The target is adenosylmethionine decarboxylase from Alphaproteobacteria, an enzyme of polyamine biosynthesis. Its binding site combines helical surface with neighbouring strands and loops, and the binder is a nanobody (VHH). Every structure and every effect described here is computed rather than measured.

Target sequence: MPPAQPQPLPAPGPAGVQLVIELRGGEGLDDAARIEQAFRDCVAACGARLLHLHTHRFSPQGVTGVAVLAESHITVHTWPEHGYAAFDIFMCGAADPWRAVPVLRRAFATEDVAVTELRRGPA

Starting nanobody: QLQLVESGGGLVQAGGSMRLSCAASGFVNIQSAGWHRQAPGKQRELVAKIIDGLTYYDDSVKGRFTISRDNTKNTVYLQMNSLKVEDTAVYYCAAHTLGDEDMDEYWGQGTQVTVSS

Co-folded model of the target and the binder:
């Protein structure tokens, strides 16, 4: 028999997947209700479950927000004056945060969405 | 139950091209698919992702790699051009499907790509 296996099996652990999302050229980034609806739509598309949702509007403009999920969370901070929003989507289990990307493109009417994926979890 | 089988890996010279395939079997509606790679001693990293026809790439492969999907064959492809030694890795296909209450995630067993100088 050959010695111990030479490579580990591909095992997507129970680790979370975090997407760091740069959304540029967006519209509706000062509209808290639109942002809240986008969060609900993202949660549904990703196969996650929404527990709590809160947004805060700044003066003269800008919104920050958090969606607390059974699978972790989504956050946002917007700079409407630059057409820019920083989204963070962290999901564990089999929920797929990548499904949120087409939702955000439609919700804020932009195709300029850059995504970086990080895998995270206990060692 | 979904099974993913990668194929198309092997040895290739730097500057060369290679196409990886990921065949999905079973009765499934794949919600998203992607390719990851793991070089010896490194963490697995996302290479490319395809969702609803939209594609995303790691910066290190932009312009060289192309992900595509053929829904009639339930197959996801990764066309790799202008290969570099640093592209040497085991390449894994991953896909997500909707289950009864949540998403299911599936991985293939991987295919080795070795790029020689």
């Amino acid at each position: 028999m050959p010695p111990a296996q030479p490579q580990p099996l591909p095992a997507p652990g129970p680790a979370g997947v975090q997407l760091v999302i740069e959304l540029r050229g967006g519209e509706g980034l000062d509209d808290a209700a639109r942002i809240e609806q986008a969060f609900r739509d993202c949660v549904a598309a990703c196969g996650a479950r929404l527990l709590h949702l809160h947004t805060h509007r700044f003066s003269p403009q800008g919104v920050t927000g958090v969606a607390v999920l059974a699978e972790s969370h989504i956050t946002v901070h917007t700079w409407p004056e630059h057409g820019y929003a920083a989204f963070d989507i962290f999901m564990c289990g089999a929920a797929d945060p990548w499904r949120a990307v087409p939702v955000l493109r439609r919700a804020f009417a932009t195709e300029d969405v850059a995504v970086t994926e990080l895998r995270r979890g206990p060692a | 139950q979904l099974q993913l089988v990668e194929s198309g890996g092997g040895l290739v010279q730097a500057g060369g091209s290679m196409r990886l395939s990921c065949a999905a079997s079973g009765f499934v509606n794949i919600q998203s698919a992607g390719w990851h790679r793991q070089a010896p001693g490194k963490q697995r990293e996302l290479v490319a992702k395809i969702i609803d026809g939209l594609t995303y790439y790691d910066d290190s492969v932009k312009g060289r790699f192309t992900i595509s999907r053929d829904n009639t064959k339930n197959t996801v492809y990764l066309q790799m051009n202008s290969l570099k030694v640093e592209d040497t890795a085991v390449y894994y296909c991953a896909a997500h499907t909707l289950g009864d209450e949540d998403m299911d995630e599936y991985w293939g067993q991987g295919t080795q790509v070795t790029v020689s100088s």

Residues are numbered sequentially along each chain, not by an antibody scheme. On the target, helices present Cys46, Trp98, Arg99, Val101, Pro102 and Arg105, strands present Val115, Glu117 and Arg119, and a loop supplies Ala94 through Asp96. All substitutions are in the binder, and each candidate is built on and compared with the baseline, the best design so far.

## Candidate 1: Asp104 to Trp

Changing Asp104 to Trp produces essentially unaltered predicted binding. This CDR3 aspartate only grazes target Ala94, and the much larger tryptophan does no more. Elsewhere, binder Arg44 loses its contact with target Pro10. The position appears too peripheral for added bulk to help, and the baseline stays.

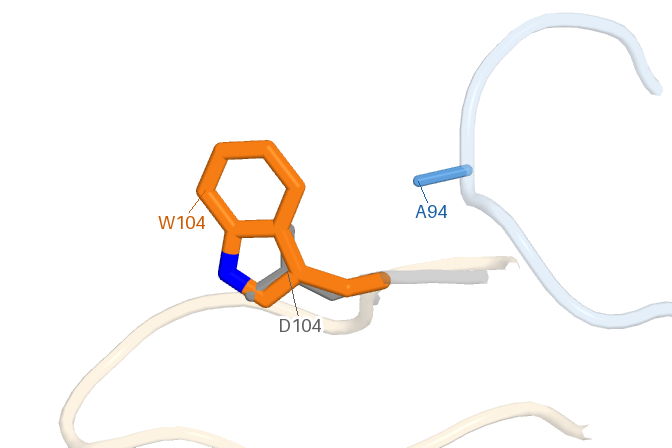
Asp104 to Trp beside target Ala94, with the old side chain in gray, the new one in orange and the target in blue. Each close-up shows one of several predicted models, with close polar atoms joined by dashes; the discussion ignores those that don't recur across predictions.

## Candidate 2: Asp52 to Trp

The Asp52 to Trp variant is predicted to bind less tightly than the baseline. Asp52, in CDR2, forms a salt bridge with target Arg99, whereas the variant cannot be placed reliably on the target. Tryptophan removes the charge and adds a large ring, and either could be responsible. Asp52 is retained.

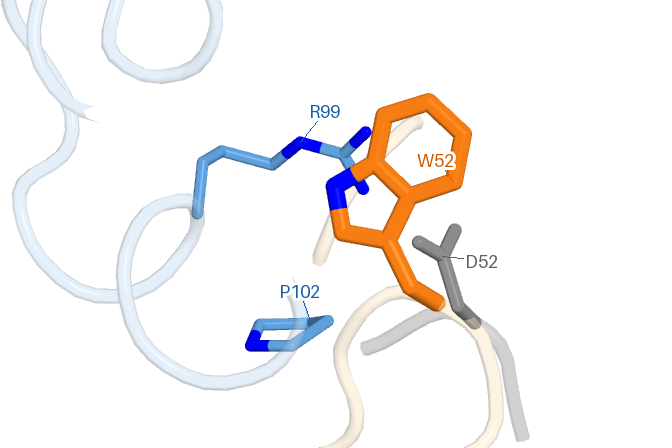
Asp52 to Trp, overlaid on the baseline pose, with target Arg99 and Pro102.

## Candidate 3: Ile51 to Phe, Asp104 to Thr

For Ile51 to Phe with Asp104 to Thr, the computed outcome is negative for binding. Ile51 in CDR2 rests against target Trp98, Arg99 and Pro102, while Asp104 hardly reaches the target. The variant's contacts are uncertain. Crowding by the phenyl ring is plausible, but the substitutions are not separated, and neither is kept.

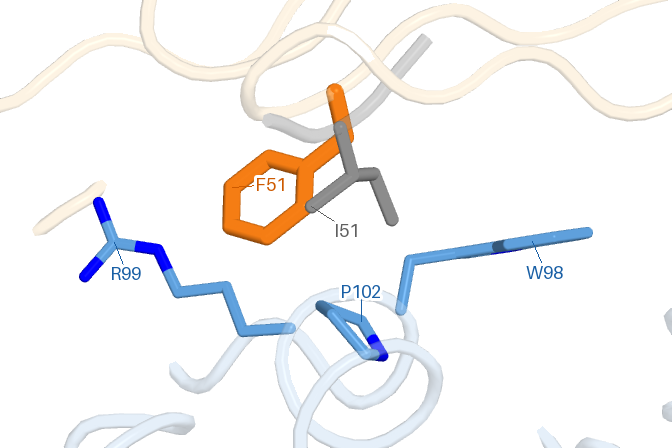
Ile51 to Phe with target Trp98, Arg99 and Pro102.

## Candidate 4: Lys49 to Leu

Set against the baseline, the Lys49 to Leu variant is predicted to bind more weakly. Lys49 in CDR2 lies against target Trp98, and no dependable arrangement emerges with leucine. Lysine can offer an aromatic ring both a long aliphatic stem and a positive charge, which a shorter, branched side chain may fail to replace. Lys49 stays.

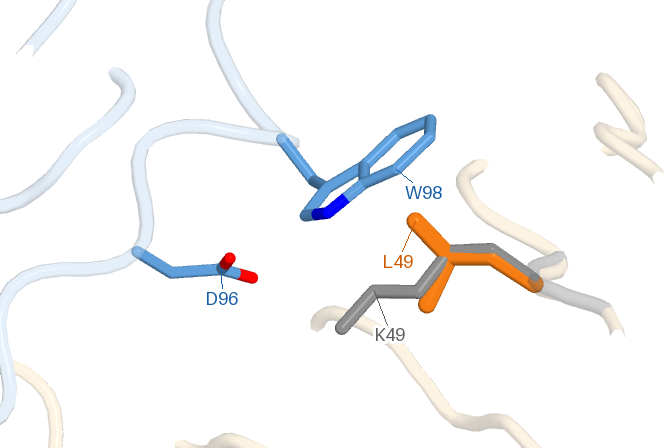
Lys49 to Leu, overlaid on the baseline pose, with target Asp96 and Trp98.

## Candidate 5: Asp52 to Phe, His96 to Asn

With Asp52 to Phe and His96 to Asn, the modelled nanobody seems to bind less strongly than the baseline. The pair removes the charge that meets target Arg99 and the CDR3 ring that leans on target Asp96. The resulting complex is too uncertain to show which loss matters, and both substitutions are dropped.

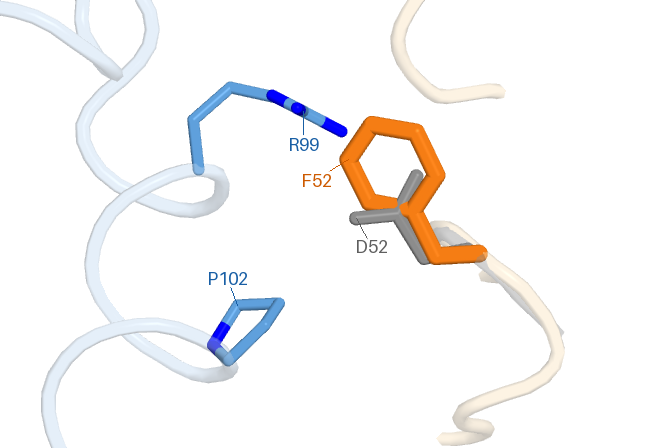
Asp52 to Phe, superimposed on the baseline pose, with target Arg99 and Pro102.

## Candidate 6: Tyr56 to Phe, Glu105 to Tyr

Combining Tyr56 to Phe with Glu105 to Tyr produces weaker predicted binding. Tyr56 in CDR2 sits on target Trp98, Val101 and Val115, while Glu105 in CDR3 only brushes target Ala94 and Arg119. The variant has no trustworthy placement, and this comparison alone cannot divide the effect between the substitutions. The baseline is unchanged.

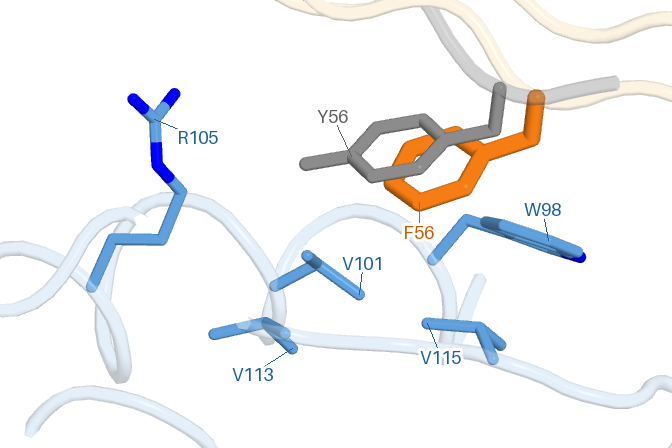
Tyr56 to Phe with target Trp98, Val101, Arg105, Val113 and Val115.

## Candidate 7: Leu54 to Arg

The Leu54 to Arg variant is expected to hold the target less tightly than the baseline. Leu54 in CDR2 contacts target Pro102 and Arg105. Where the new arginine would settle is unresolved, but replacing a nonpolar contact with a positive charge beside a target arginine is likely unfavorable. Leu54 is kept.

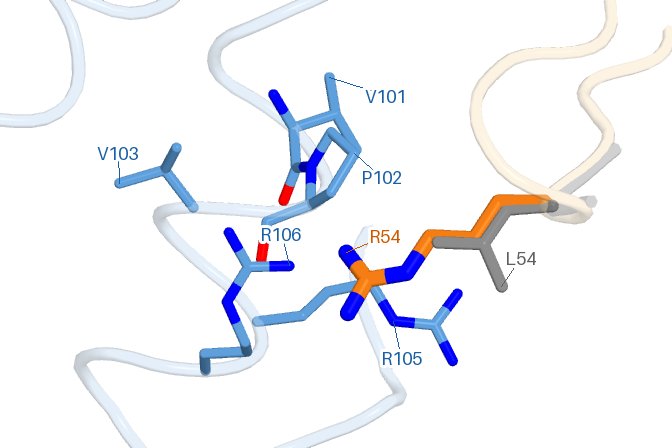
Leu54 to Arg, overlaid on the baseline pose, near target Pro102, Arg105 and Arg106.

## Candidate 8: Tyr56 to Phe

For Tyr56 to Phe alone, the computed outcome is strongly positive for binding. Phenylalanine touches the same target residues as tyrosine: Trp98, Val101 and Val115. The binder shifts on the target, and its Gln31 loses a backbone hydrogen bond to target Arg99. A reasonable inference is that this nonpolar patch prefers a ring without a hydroxyl, which is costly to bury without a partner.

Phe56 enters the baseline. The result also identifies Glu105 to Tyr as the damaging part of candidate 6.

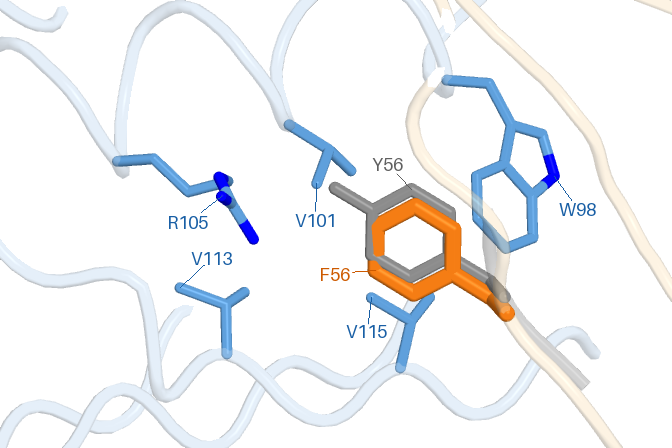
Tyr56 to Phe among target Trp98, Val101, Arg105, Val113 and Val115.

## Candidate 9: Phe56 to Asn, Glu105 to Tyr

Against the new baseline, the variant with Phe56 to Asn and Glu105 to Tyr is predicted to bind far more weakly. In that baseline, Phe56 covers the nonpolar patch and Glu105 forms a salt bridge with target Arg119. The variant yields no reliable complex, plausibly because it gives up both the ring and the charge. Neither substitution is adopted.

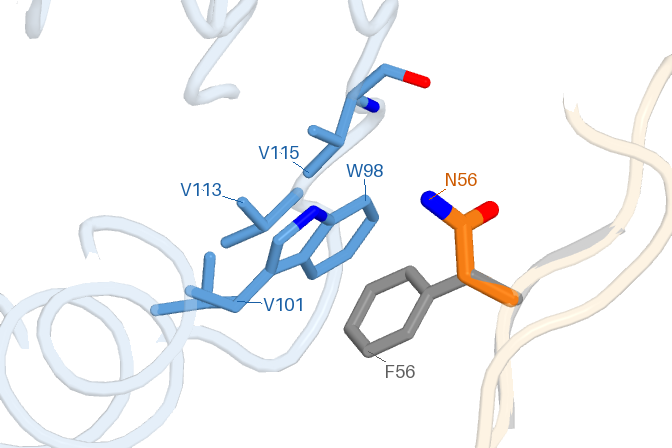
Phe56 to Asn, superimposed on the baseline pose, with target Trp98, Val101, Val113 and Val115.

## Candidate 10: Ile51 to Phe, Leu54 to Ile

With Ile51 to Phe and Leu54 to Ile, modelled binding appears much weaker than in the baseline. Ile51 now contacts target Trp98 and Arg99, and Leu54 meets target Pro102 and Arg105. The new contacts cannot be established. Both replacements are hydrophobic, which suggests that shape matters at one or both positions. The baseline stands.

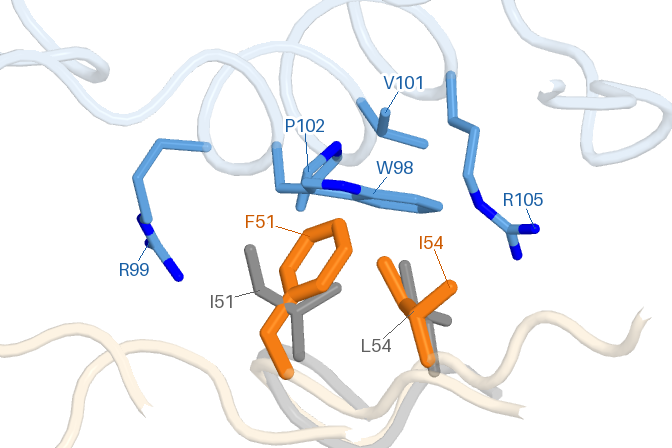
Ile51 to Phe and Leu54 to Ile, overlaid on the baseline pose, with target Trp98, Arg99, Val101, Pro102 and Arg105.

## Candidate 11: Ser32 to Arg, Asp102 to Ile

Ser32 to Arg together with Asp102 to Ile produces a large fall in predicted binding. Ser32 in CDR1 hydrogen-bonds to target Asp96, while Asp102 in CDR3 just skims target Ala94. Arginine might seem a natural partner for an aspartate, but it may be too long for a space that suits serine. With paired substitutions and no settled geometry, that remains conjecture. Neither is kept.

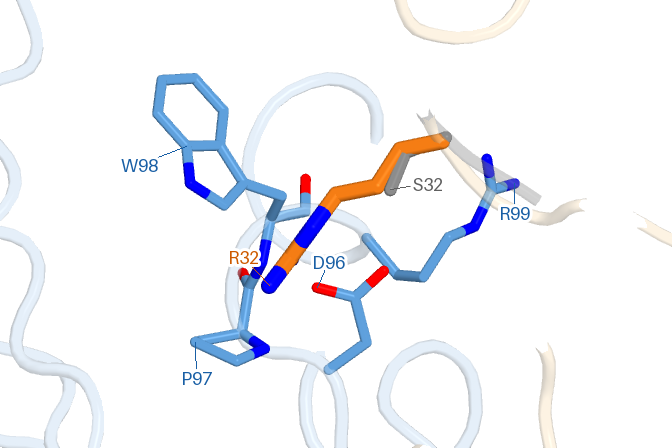
Ser32 to Arg, overlaid on the baseline pose, with target Asp96, Pro97, Trp98 and Arg99.

## Candidate 12: Asp52 to Glu

The Asp52 to Glu variant is predicted to bind about as tightly as the baseline. Aspartate pairs with target Arg99, whereas the longer glutamate rests on target Pro102 and forms a salt bridge with target Arg106. Trading one arginine partner for another appears to be an even exchange, and Asp52 remains.

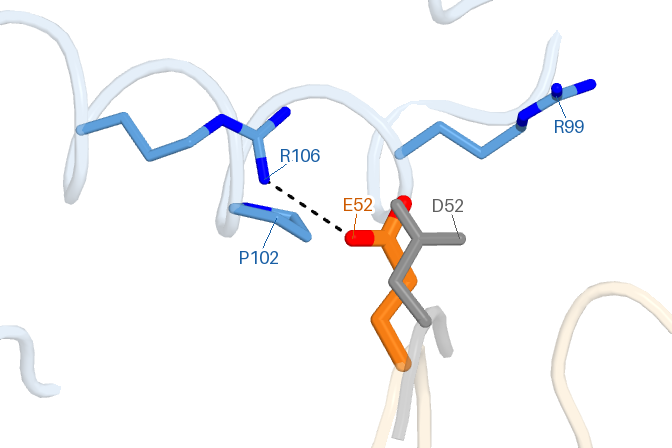
Asp52 to Glu with target Arg99, Pro102 and Arg106.

## Candidate 13: Ile51 to Val

Computed against the baseline, Ile51 to Val is favorable for binding. Isoleucine contacts target Trp98 and Arg99, and valine keeps both while also reaching target Pro102. Valine has the same branching near the backbone but one carbon fewer, which may let CDR2 seat more comfortably against the helix. Val51 joins Phe56 in the baseline.

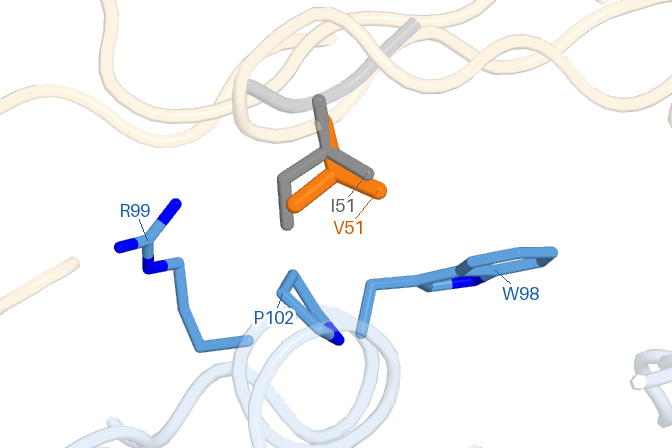
Ile51 to Val with target Trp98, Arg99 and Pro102.

## Candidate 14: Lys49 to Phe, Leu54 to Asp

Compared with the baseline, the variant carrying Lys49 to Phe and Leu54 to Asp has far weaker predicted binding. A rigid ring replaces the flexible lysine on target Trp98, and a short acid replaces the leucine on target Pro102 and Arg105. Aromatic stacking and a salt bridge are both conceivable, yet no convincing complex results. Lost packing at either position could explain this, and both original residues stay.

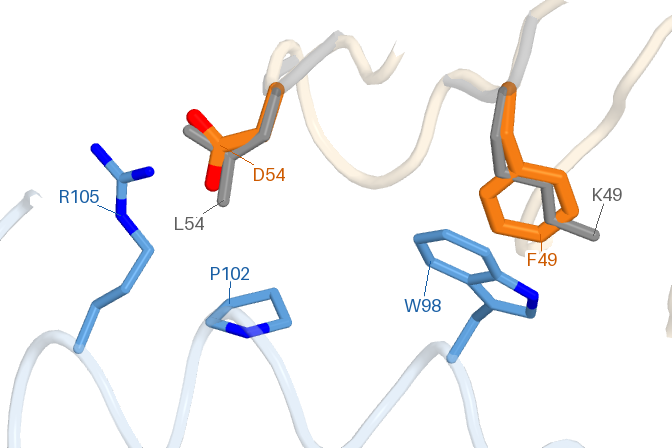
Lys49 to Phe and Leu54 to Asp, superimposed on the baseline pose, with target Trp98, Pro102 and Arg105.

## Candidate 15: Gln31 to Glu, Asp100 to Tyr

With Gln31 to Glu and Asp100 to Tyr, the modelled binder seems to hold the target far less strongly. Gln31 in CDR1 makes only glancing contact with target Arg99, and Asp100 in CDR3 has no consistent target partner. These contacts do not explain so large a loss, and the variant's placement is uncertain. The baseline is retained.

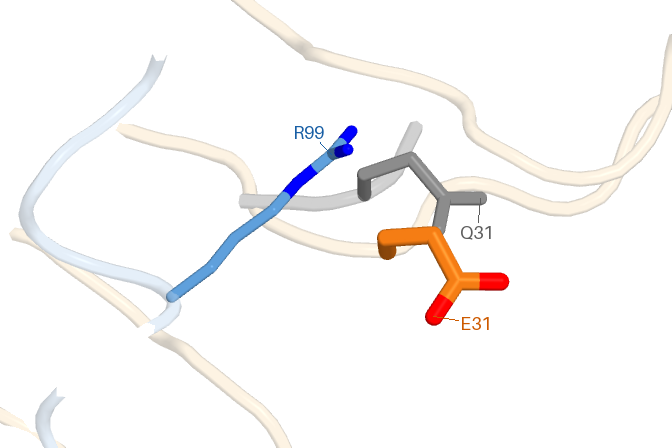
Gln31 to Glu beside target Arg99.

## Candidate 16: Asp52 to Glu, Asp102 to Pro

Asp52 to Glu with Asp102 to Pro leaves predicted binding about the same. In this baseline Asp52 lies against target Pro102, and glutamate keeps that contact while adding a salt bridge to target Arg106. In CDR3, Asp102 rests on target Ala94, which the proline scarcely reaches. A gain and a loss may cancel, or both may be minor. Neither substitution is carried forward.

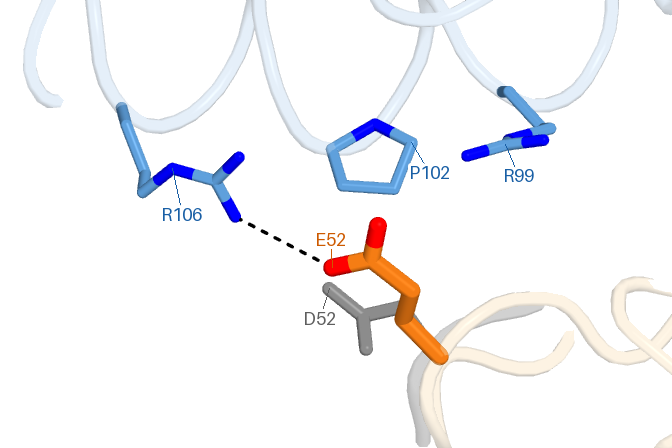
Asp52 to Glu near target Arg99, Pro102 and Arg106.

## Candidate 17: Val51 to Tyr

The Val51 to Tyr variant is expected to bind far less tightly than the baseline. Valine fits against target Trp98, Arg99 and Pro102, while tyrosine leaves the binding mode undefined. This single substitution supports the inference that position 51 has little room, consistent with valine outperforming isoleucine and with both Phe51 candidates faring poorly. Val51 stays.

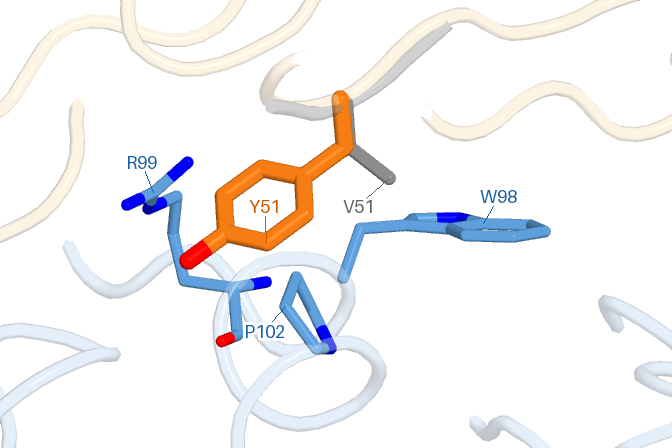
Val51 to Tyr, overlaid on the baseline pose, with target Trp98, Arg99 and Pro102.

## Candidate 18: Gly53 to Asp, Gly99 to Tyr

For Gly53 to Asp with Gly99 to Tyr, the computed outcome is positive for binding. Neither position 53 in CDR2 nor position 99 in CDR3 has a persistent target contact, before or after. The binder shifts, however: its Gln31 gains packing against target Arg99, its Met103 meets target Ala95, and its Asp52 leaves target Pro102. Replacing flexible glycines may alter loop conformation, though neither substitution can be credited alone. Both enter the baseline.

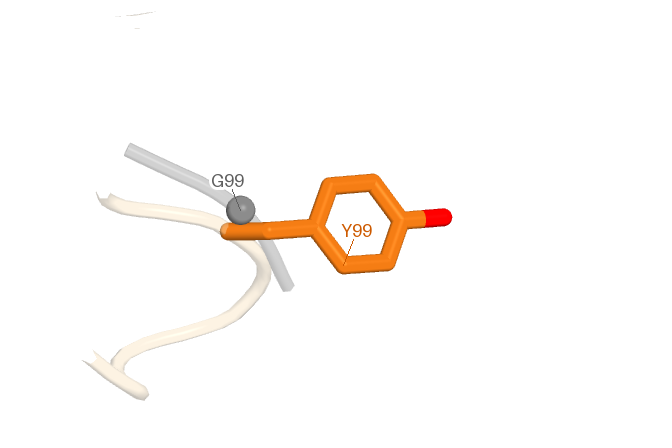
Gly99 to Tyr, with no target residue near enough to be drawn.

## The best design

Candidate 18 is the best overall, carrying Ile51 to Val, Gly53 to Asp, Tyr56 to Phe and Gly99 to Tyr. Its predicted binding is far better than that of the starting nanobody, and its interface is modelled with confidence.

Final sequence: QLQLVESGGGLVQAGGSMRLSCAASGFVNIQSAGWHRQAPGKQRELVAKIVDDLTFYDDSVKGRFTISRDNTKNTVYLQMNSLKVEDTAVYYCAAHTLYDEDMDEYWGQGTQVTVSS

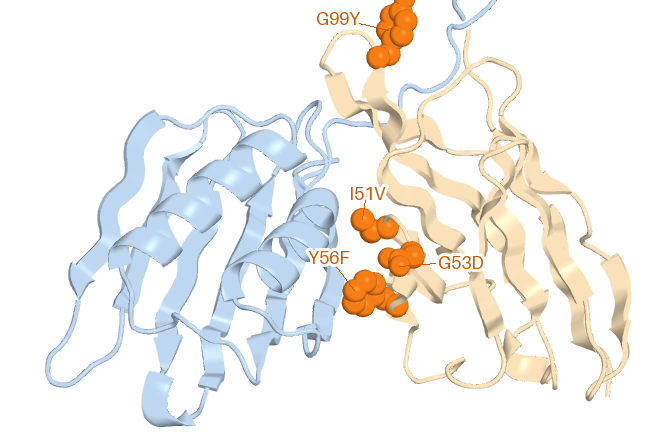
The whole final complex, with the target in pale blue, the binder in pale orange and the side chains that differ from the start as orange spheres.

## What this target wants from a binder

The predictions favor a closely fitted CDR2 around target Trp98. That means phenylalanine at binder position 56, reaching target Val101 and Val115, and a small branched side chain, valine, at 51. Lys49 and Leu54 complete this surface. An acid suits position 52, where aspartate can pair with target Arg99 and glutamate with target Arg106 to similar effect.

Around that core, the favored design keeps binder Ser32 and His96 on target Asp96, and binder Glu105 paired with target Arg119. Binder Met103 contacts target Cys46, Ala95 and Asp96 and shares a backbone hydrogen bond with target Ala94. From the framework, His36 and Leu46 meet target Glu117, and Trp107 meets target Pro12 and Arg119. Met103 and these framework residues are never varied, so their value is inferred from the structure alone. Binder Asp53 and Tyr99 are favored as a pair, apparently indirectly, while position 104 tolerates tryptophan without benefit.

The predictions disfavor aromatic bulk at binder positions 51 and 52, leucine at 49, arginine at 54, and tyrosine at 56 or 105. Arginine at 32, aspartate at 54 and the pairing of Glu31 with Tyr100 also warrant caution, though their predicted losses come only from combined substitutions.